Changing a nanobody against a YlxR family protein

The target, a YlxR family protein from Actinomycetes: MVSPNRSRKGSARAQPVRTCIGCRDRVTPSELIRIVAVVSGSAVTAVPDPRRSAPGRGAHLHPSLACLELAVRRKAFTRALRVEGQIELAAVKAYLGDPEGSLTSPPDQVSSTTTSPPGGAHR

The starting nanobody: EVQLVESGGGVVQPGGSLRLSCAASGSFSDIIVSAWYRQAPGKQRELVALIDFLGRTASADSVKGRFTISRVNAKDTVYLQMNSLRPEDTALYYCYMILYPGDPLVAYWGQGTLVTVSS

Computed backbone of the complex, before any changes:
């Protein structure tokens, strides 16, 4: 049997694919960050899940501010994470900050524990 | 069980400084997010500042340039340096951490530490 190699129709033999909730591209999970909602009382916080081990619904996002903005505009976090009300996105914004430029911190923030993020860290 | 213990609150005059600290104790591994929230009387609790496991930070516009969050990686402790304090900064300040106490990612709150800015 010879199948054309146009679109993925087979089993997920190597790795599953995930859709970025921002740009909607289908890519391997290694290109995306997994984000989960953590609920504590009335606080609902979207956070990165680097172990990919937190239970419940996860959302996947390219680690770029462009994809974050698309996801916010489309209200994709509420839908993907199946939560109601306001979701605090500050942790996701911080994670995506430098090299993409976090706008909620001073521009000259100097981390005493890390160099600048890898992409934009030539300074 | 994981517990967060805040300290450093108190009474200070306008323009003064305080440094809050919060230490996590118990059995856990990676702290993914550490943050300070505050709640003034009659107000909703609001995020003040946050630091993630890569050392990246965010802060509320109302405190930008005045408050700095930091942490010491070898000690599970987060700090909030508060400078140029104003009466509107008067609030109960809560430490908030999201971490792995095992496989699940769980949020924890401190008991709160009171900051009063008055002349």
């Amino acid at each position: 049997m010879v199948s054309p190699n146009r679109s993925r129709k087979g089993s997920a033999r190597a790795q599953p694919v995930r859709t970025c909730i921002g740009c909607r591209d289908r890519v391997t999970p290694s290109e995306l960050i997994r984000i989960v909602a953590v609920v504590s009382g009335s606080a609902v916080t979207a956070v990165p899940d680097p172990r990919r081990s937190a239970p419940g619904r996860g959302a996947h996002l390219h680690p770029s501010l462009a994809c974050l903005e698309l996801a916010v505009r489309r209200k994709a976090f509420t839908r993907a994470l199946r939560v109601e009300g306001q979701i605090e996105l500050a942790a996701v914004k911080a994670y995506l900050g430098d090299p993409e430029g976090s706008l909620t911190s001073p521009p000259d923030q100097v981390s005493s524990t890390t160099t600048s993020p890898p992409g934009g860290a030539h300074r | 069980e994981v517990q967060l213990v805040e300290s450093g609150g108190g009474v200070v005059q306008p323009g003064g400084s305080l440094r809050l600290s919060c230490a996590a104790s118990g059995s856990f591994s990676d702290i993914i997010v550490s943050a300070w929230y505050r709640q003034a009387p009659g107000k909703q609790r609001e995020l003040v500042a946050l630091i993630d496991f890569l050392g990246r930070t965010a802060s509320a516009d109302s405190v930008k340039g005045r408050f700095t969050i930091s942490r010491v990686n070898a000690k599970d402790t987060v700090y909030l340096q508060m400078n140029s304090l104003r009466p509107e900064d008067t609030a109960l300040y809560y430490c908030y951490m999201i971490l792995y106490p095992g496989d699940p990612l769980v949020a924890y709150w401190g008991q709160g530490t009171l900051v009063t800015v008055s002349s």

The site spans the target's strand residues V38, T45 and V47, its D49 to P55 loop, and helical A90, A91, A94 and Y95. Numbering is sequential along each chain, not by an antibody scheme. All structures and outcomes here are computed, and no binding has been measured. Each trial alters the incumbent, the best nanobody so far.

What does Y100T+G102Q do in CDR3? Y100 hydrogen-bonds to target D49 and the backbone of R51, and rests against R51; G102's backbone also bonds to R51.

Prediction: The effect is strongly negative, with no reliable placement on the target. Losing tyrosine's reach or glycine's flexibility could each explain it.

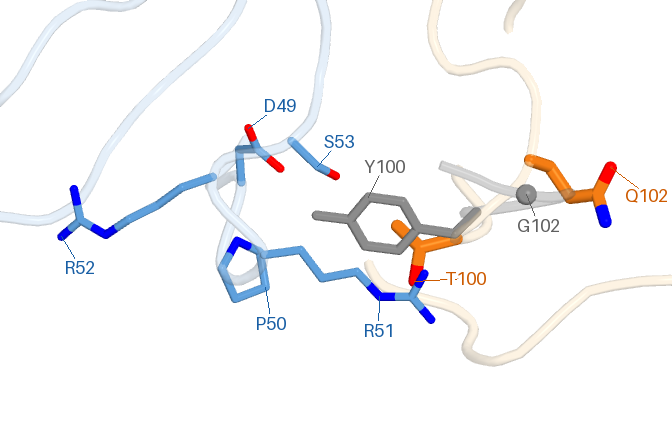
Y100T+G102Q near target D49 and R51, with old side chains gray, new ones orange and target residues blue. Throughout, dashed lines are the polar contacts of just the one model drawn; the text goes by what most predictions agree on, which may be fewer bonds.

How does R56Y fare in CDR2? R56 lies against target A94 and Y95 and hydrogen-bonds to the Y95 backbone.

Prediction: It is a poorer predicted binder. Tyrosine keeps only A94, probably leaving the lost Y95 contacts unreplaced.

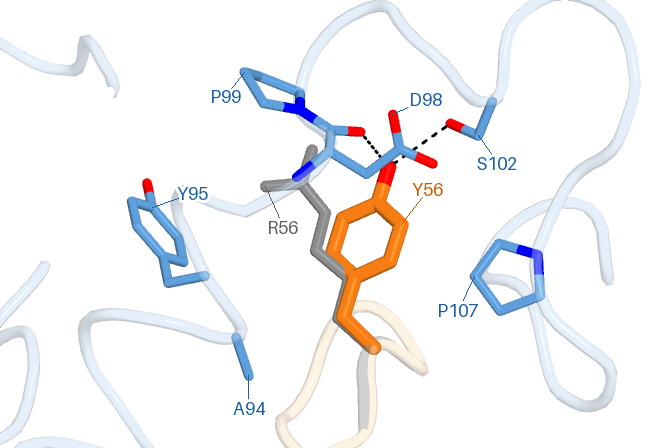
R56Y beside target A94 and Y95.

What about T57S, where CDR2's threonine just grazes target A94?

Prediction: The score is essentially unmoved, and T57 stays. The pose shifts and serine brushes target P99, suggesting the methyl group matters little.

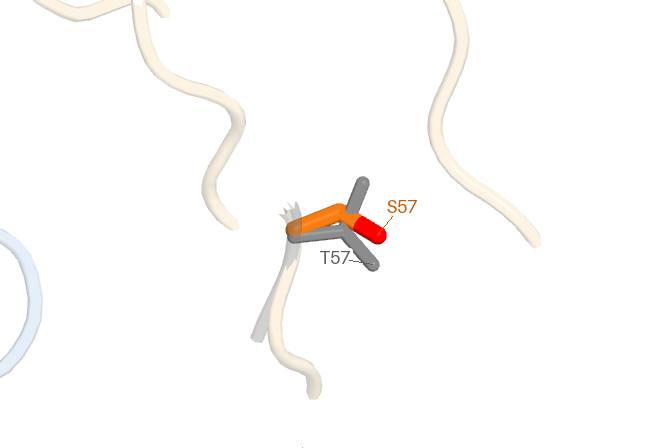
T57S, with no target residue near enough to draw.

What follows from L50I? This CDR2 leucine covers target A90 and A91.

Prediction: The variant is inferior by the score. The pose moves and only A90 stays covered, perhaps because branching nearer the backbone fits this helix less well.

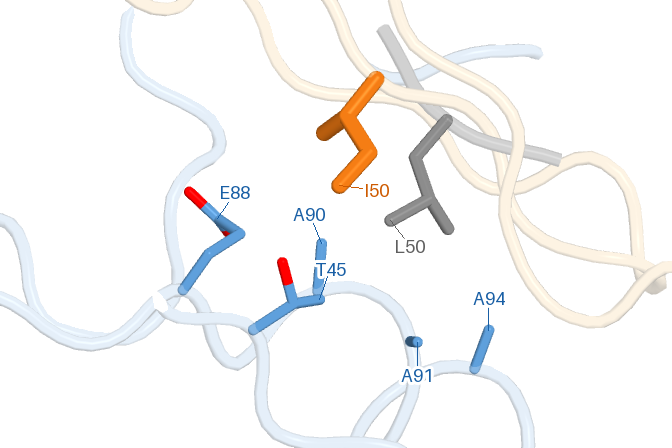
L50I facing target A90 and A91.

How does the site take L105F? CDR3's L105 lightly touches target V36, V38, V47, P48, D49 and A54.

Prediction: The change is predicted to be very harmful, leaving no dependable pose. A rigid ring may crowd this enclosed spot.

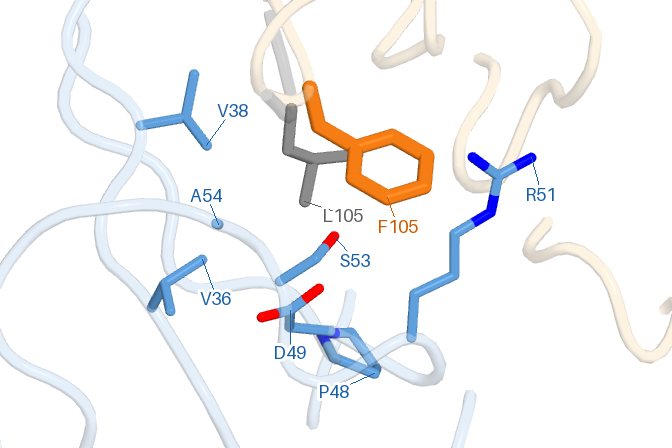
L105F among target V36, V38, D49 and A54.

What does R56D do, given the arginine's contacts with target A94 and Y95?

Prediction: The effect is negative. Like tyrosine, aspartate retains only A94, so the uncompensated loss of Y95 is again a plausible cause.

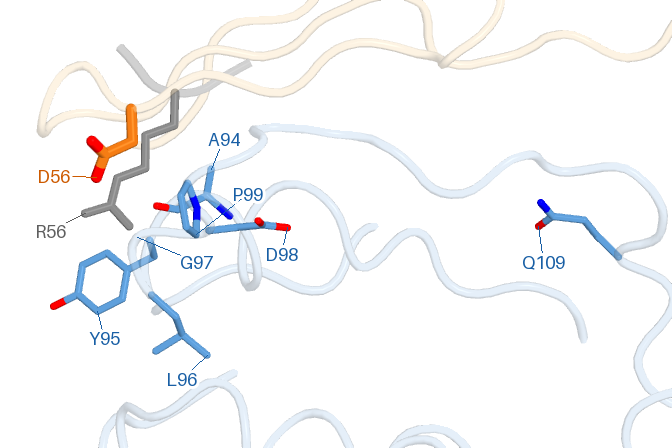
R56D near target A94, Y95 and D98.

And D30M+A107M? D30 in CDR1 forms a salt bridge with target R51, while A107 in CDR3 skims target V38 and S40.

Prediction: This is a far poorer predicted binder, with no trustworthy pose. Methionine cannot make the salt bridge, but added bulk at 107 may also contribute.

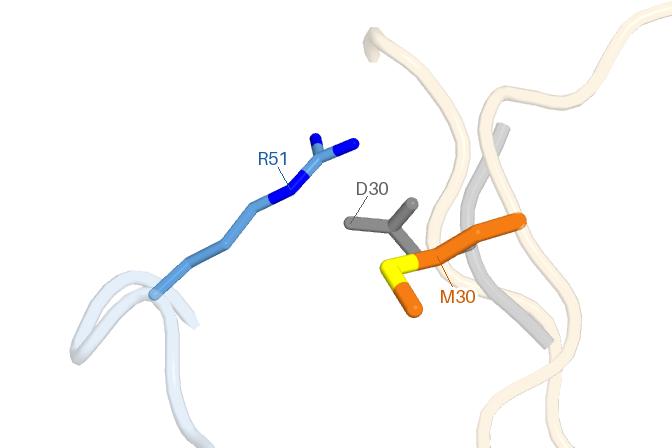
D30M, one of the paired changes, near target R51.

What happens with D30E, at that same salt bridge to target R51?

Prediction: The effect is positive, and E30 enters the incumbent. The bridge persists, and the longer side chain may meet arginine at a more comfortable angle.

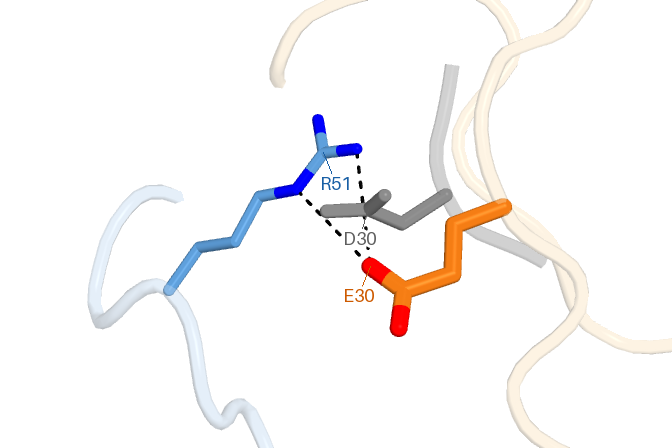
D30E beside target R51.

How does Y100F+A107R fare? Y100 bonds to target D49 and R51, and A107 sits at the edge of target V38 and S40.

Prediction: It is far inferior by the score and cannot be placed reliably. Phenylalanine lacks the hydrogen-bonding hydroxyl and arginine adds bulk and charge; their effects cannot be separated.

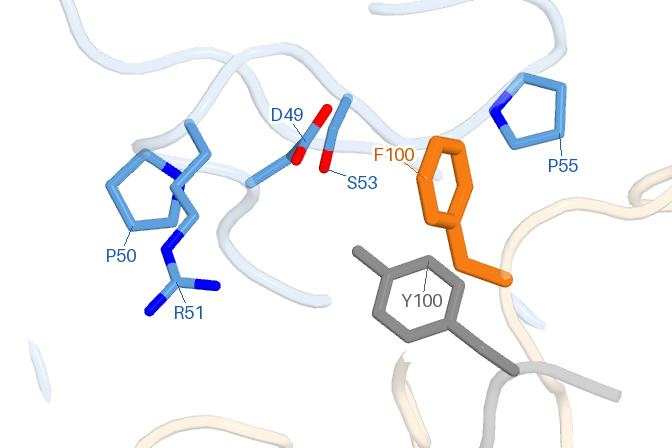
Y100F, one of the paired changes, near target D49 and R51.

What of F53Y, where CDR2's ring nestles against target P50 and Y95?

Prediction: The effect is neutral, so F53 remains. Tyrosine makes the same contacts, and its hydroxyl apparently adds little.

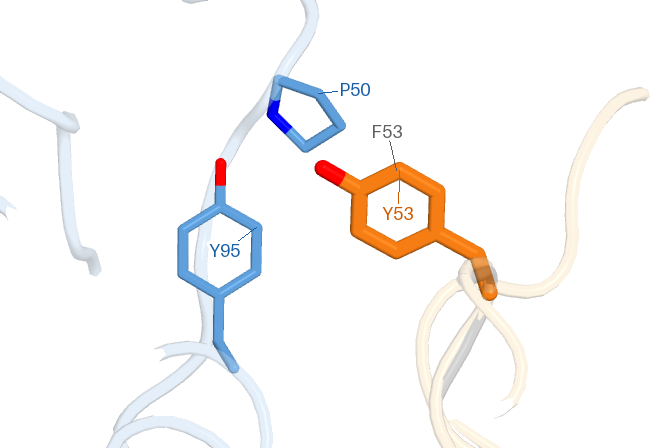
F53Y with target P50 and Y95.

What comes of F53M+P104V? F53 meets target P50 and Y95, and CDR3's P104 leans on target P55.

Prediction: The pair is predicted to be very harmful. V104 still meets P55, but M53 finds no lasting contact. The pose shifts: binder L105 gains target V38, while binder S29, I32 and L47 lose target R51, P50 and L103, respectively. The missing ring is a likely cause, though valine may share responsibility.

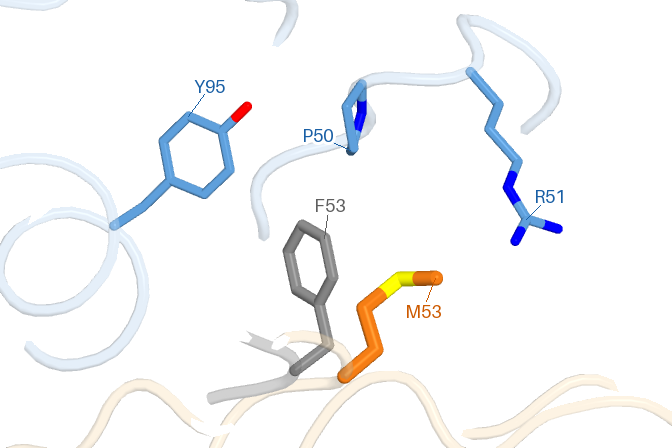
F53M, one of the paired changes, near target P50 and Y95.

What does R56G bring, at the arginine that holds target A94 and the Y95 backbone?

Prediction: It is a better predicted binder and becomes the incumbent. Glycine hardly reaches A94, but binder D52 now meets A94 and bonds to the Y95 backbone, and binder I32 gains target V47. Removing the side chain may let CDR2 settle closer, a compensation not seen with tyrosine or aspartate.

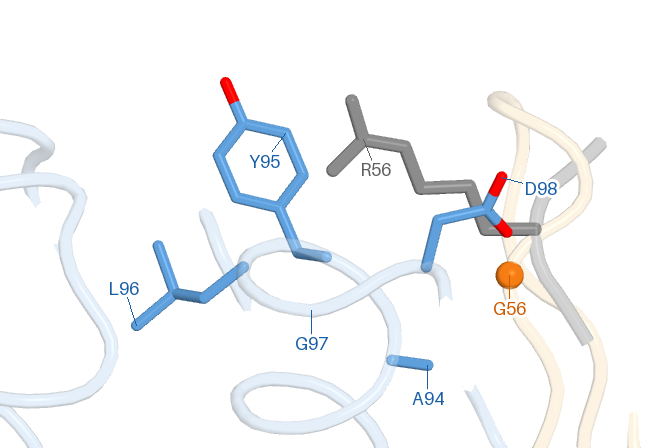
R56G beside target A94 and Y95.

How about E30W+A58R? E30 pairs with target R51, and CDR2's A58 brushes target A90.

Prediction: The effect is strongly negative, and no credible pose emerges. Tryptophan removes the charge pair, while arginine may crowd the helix; either could be responsible.

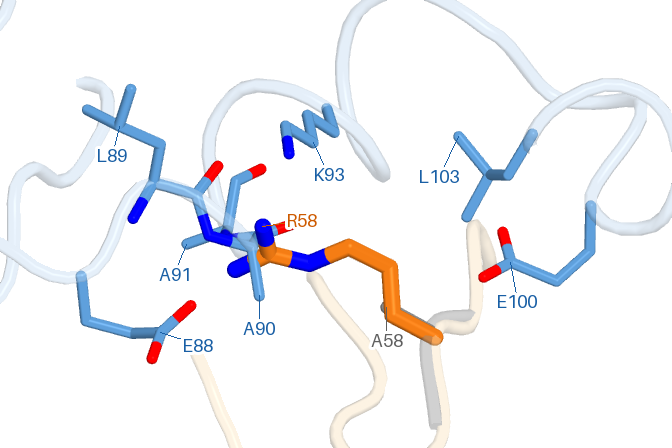
A58R, one of the paired changes, near target E88, A90 and A91.

What does E30V do alone, at the salt bridge to target R51?

Prediction: The variant is far inferior by the score, its placement uncertain. This single change suggests that an acid matters here, consistent with the paired trials containing methionine and tryptophan.

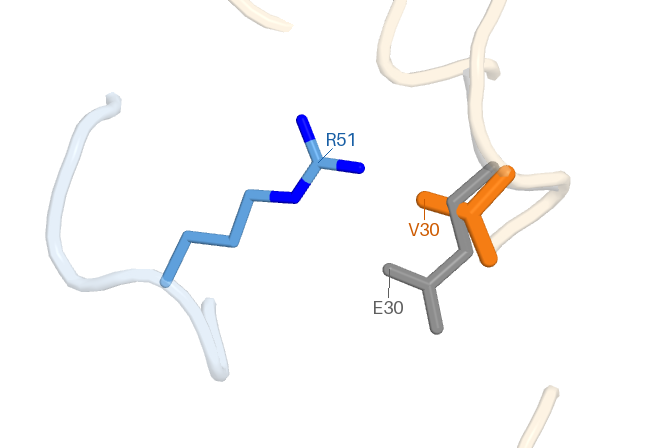
E30V near target R51.

Where does L54R+P104A lead? CDR2's L54 rests on target Y95, and P104 on target P55.

Prediction: The pair is predicted to be helpful and is carried forward. R54 keeps the Y95 contact and adds a hydrogen bond to it, while A104 still meets P55. Binder S59 gains a backbone-to-backbone bond with target L103, and binder D61 bonds to target S102. These added bonds may explain the gain, but neither change can be credited alone.

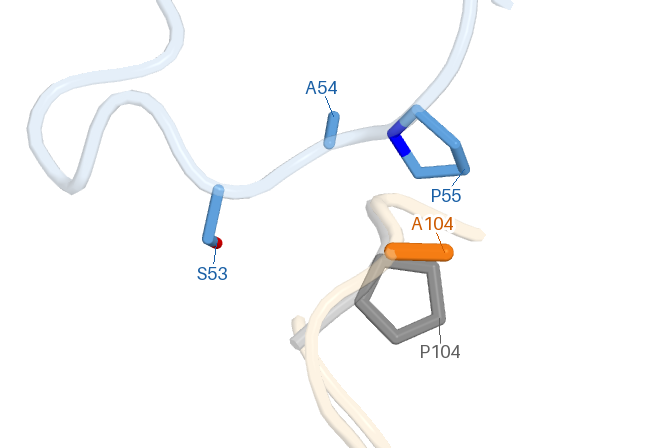
P104A, one of the paired changes, near target S53, A54 and P55.

What does S29D+T57I do? CDR1's S29 hydrogen-bonds to target R51, and T57 now grazes target A94, D98 and G101.

Prediction: The score is about level, and the incumbent stands. D29 forms a salt bridge with R51, and I57 skims A94 and G101. Binder Y96, Y100 and L105 gain target A43, P50 and V47, while binder I32, L47 and A58 lose target V47, L103 and G101, respectively. Gains and losses may cancel.

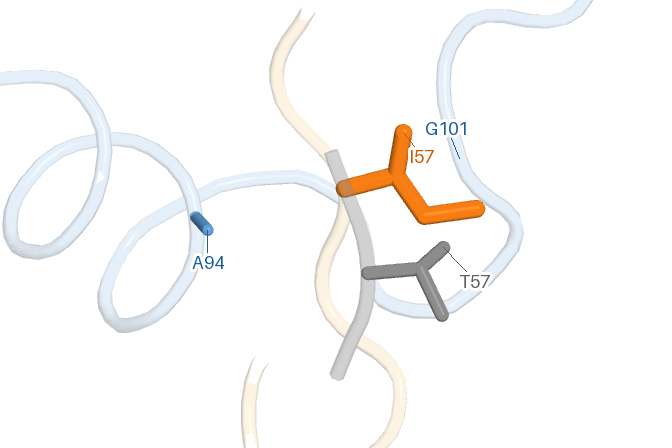
T57I, one of the paired changes, near target A94 and G101.

And T57I alone, replacing the threonine that brushes target A94, D98 and G101?

Prediction: The change is predicted to be harmless but no improvement, and is not kept. Isoleucine only skims A94 and D98, which suggests a peripheral position.

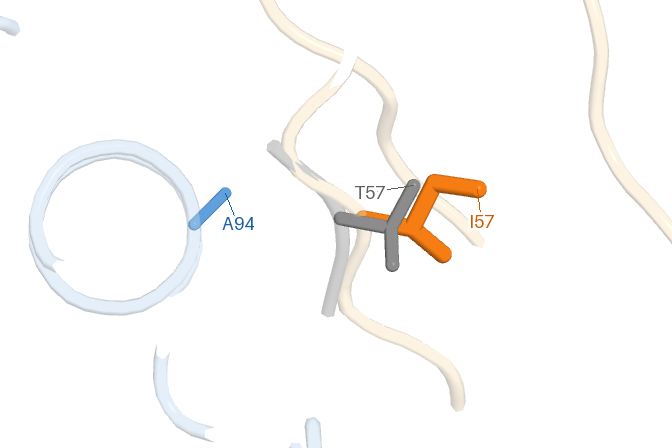
T57I beside target A94.

The best design carries D30E+L54R+R56G+P104A. It is a far better predicted binder than the start, with a confidently modelled interface.

Its sequence: EVQLVESGGGVVQPGGSLRLSCAASGSFSEIIVSAWYRQAPGKQRELVALIDFRGGTASADSVKGRFTISRVNAKDTVYLQMNSLRPEDTALYYCYMILYPGDALVAYWGQGTLVTVSS

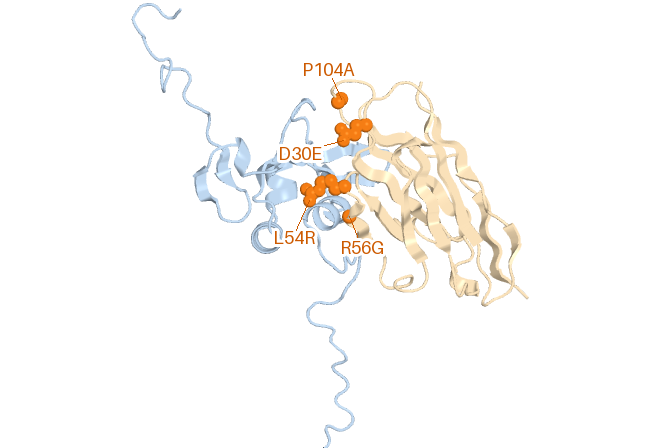
The final complex, target pale blue and nanobody pale orange, with side chains that differ from the start as orange spheres.

What does this target want? Around its R51, the predictions favor an acid at binder position 30, glutamate over aspartate. The salt bridge itself is not evident in the final model, so the contacts do not fully explain that preference. Binder S29 and Y100 still bond to R51, and Y100 also to D49, though Y100 was only ever changed alongside another residue.

Along the target's helix and neighboring P50, the predictions favor leucine at binder 50, an aromatic ring at 53, and glycine at 56, with D52 bonding to the Y95 backbone. Arginine at 54 and alanine at 104 are favored as a pair, while 57 accepts serine, threonine or isoleucine. Binder Y96, I98 and W109 hold the target's strands in the model, and S59, D61 and K64 its E100 to T104 loop, but these positions are untested.

The predictions argue against valine at binder 30, isoleucine at 50, tyrosine or aspartate at 56, and phenylalanine at 105. They also caution, from paired changes only, against losing the ring at 53 or enlarging 58, 102 or 107.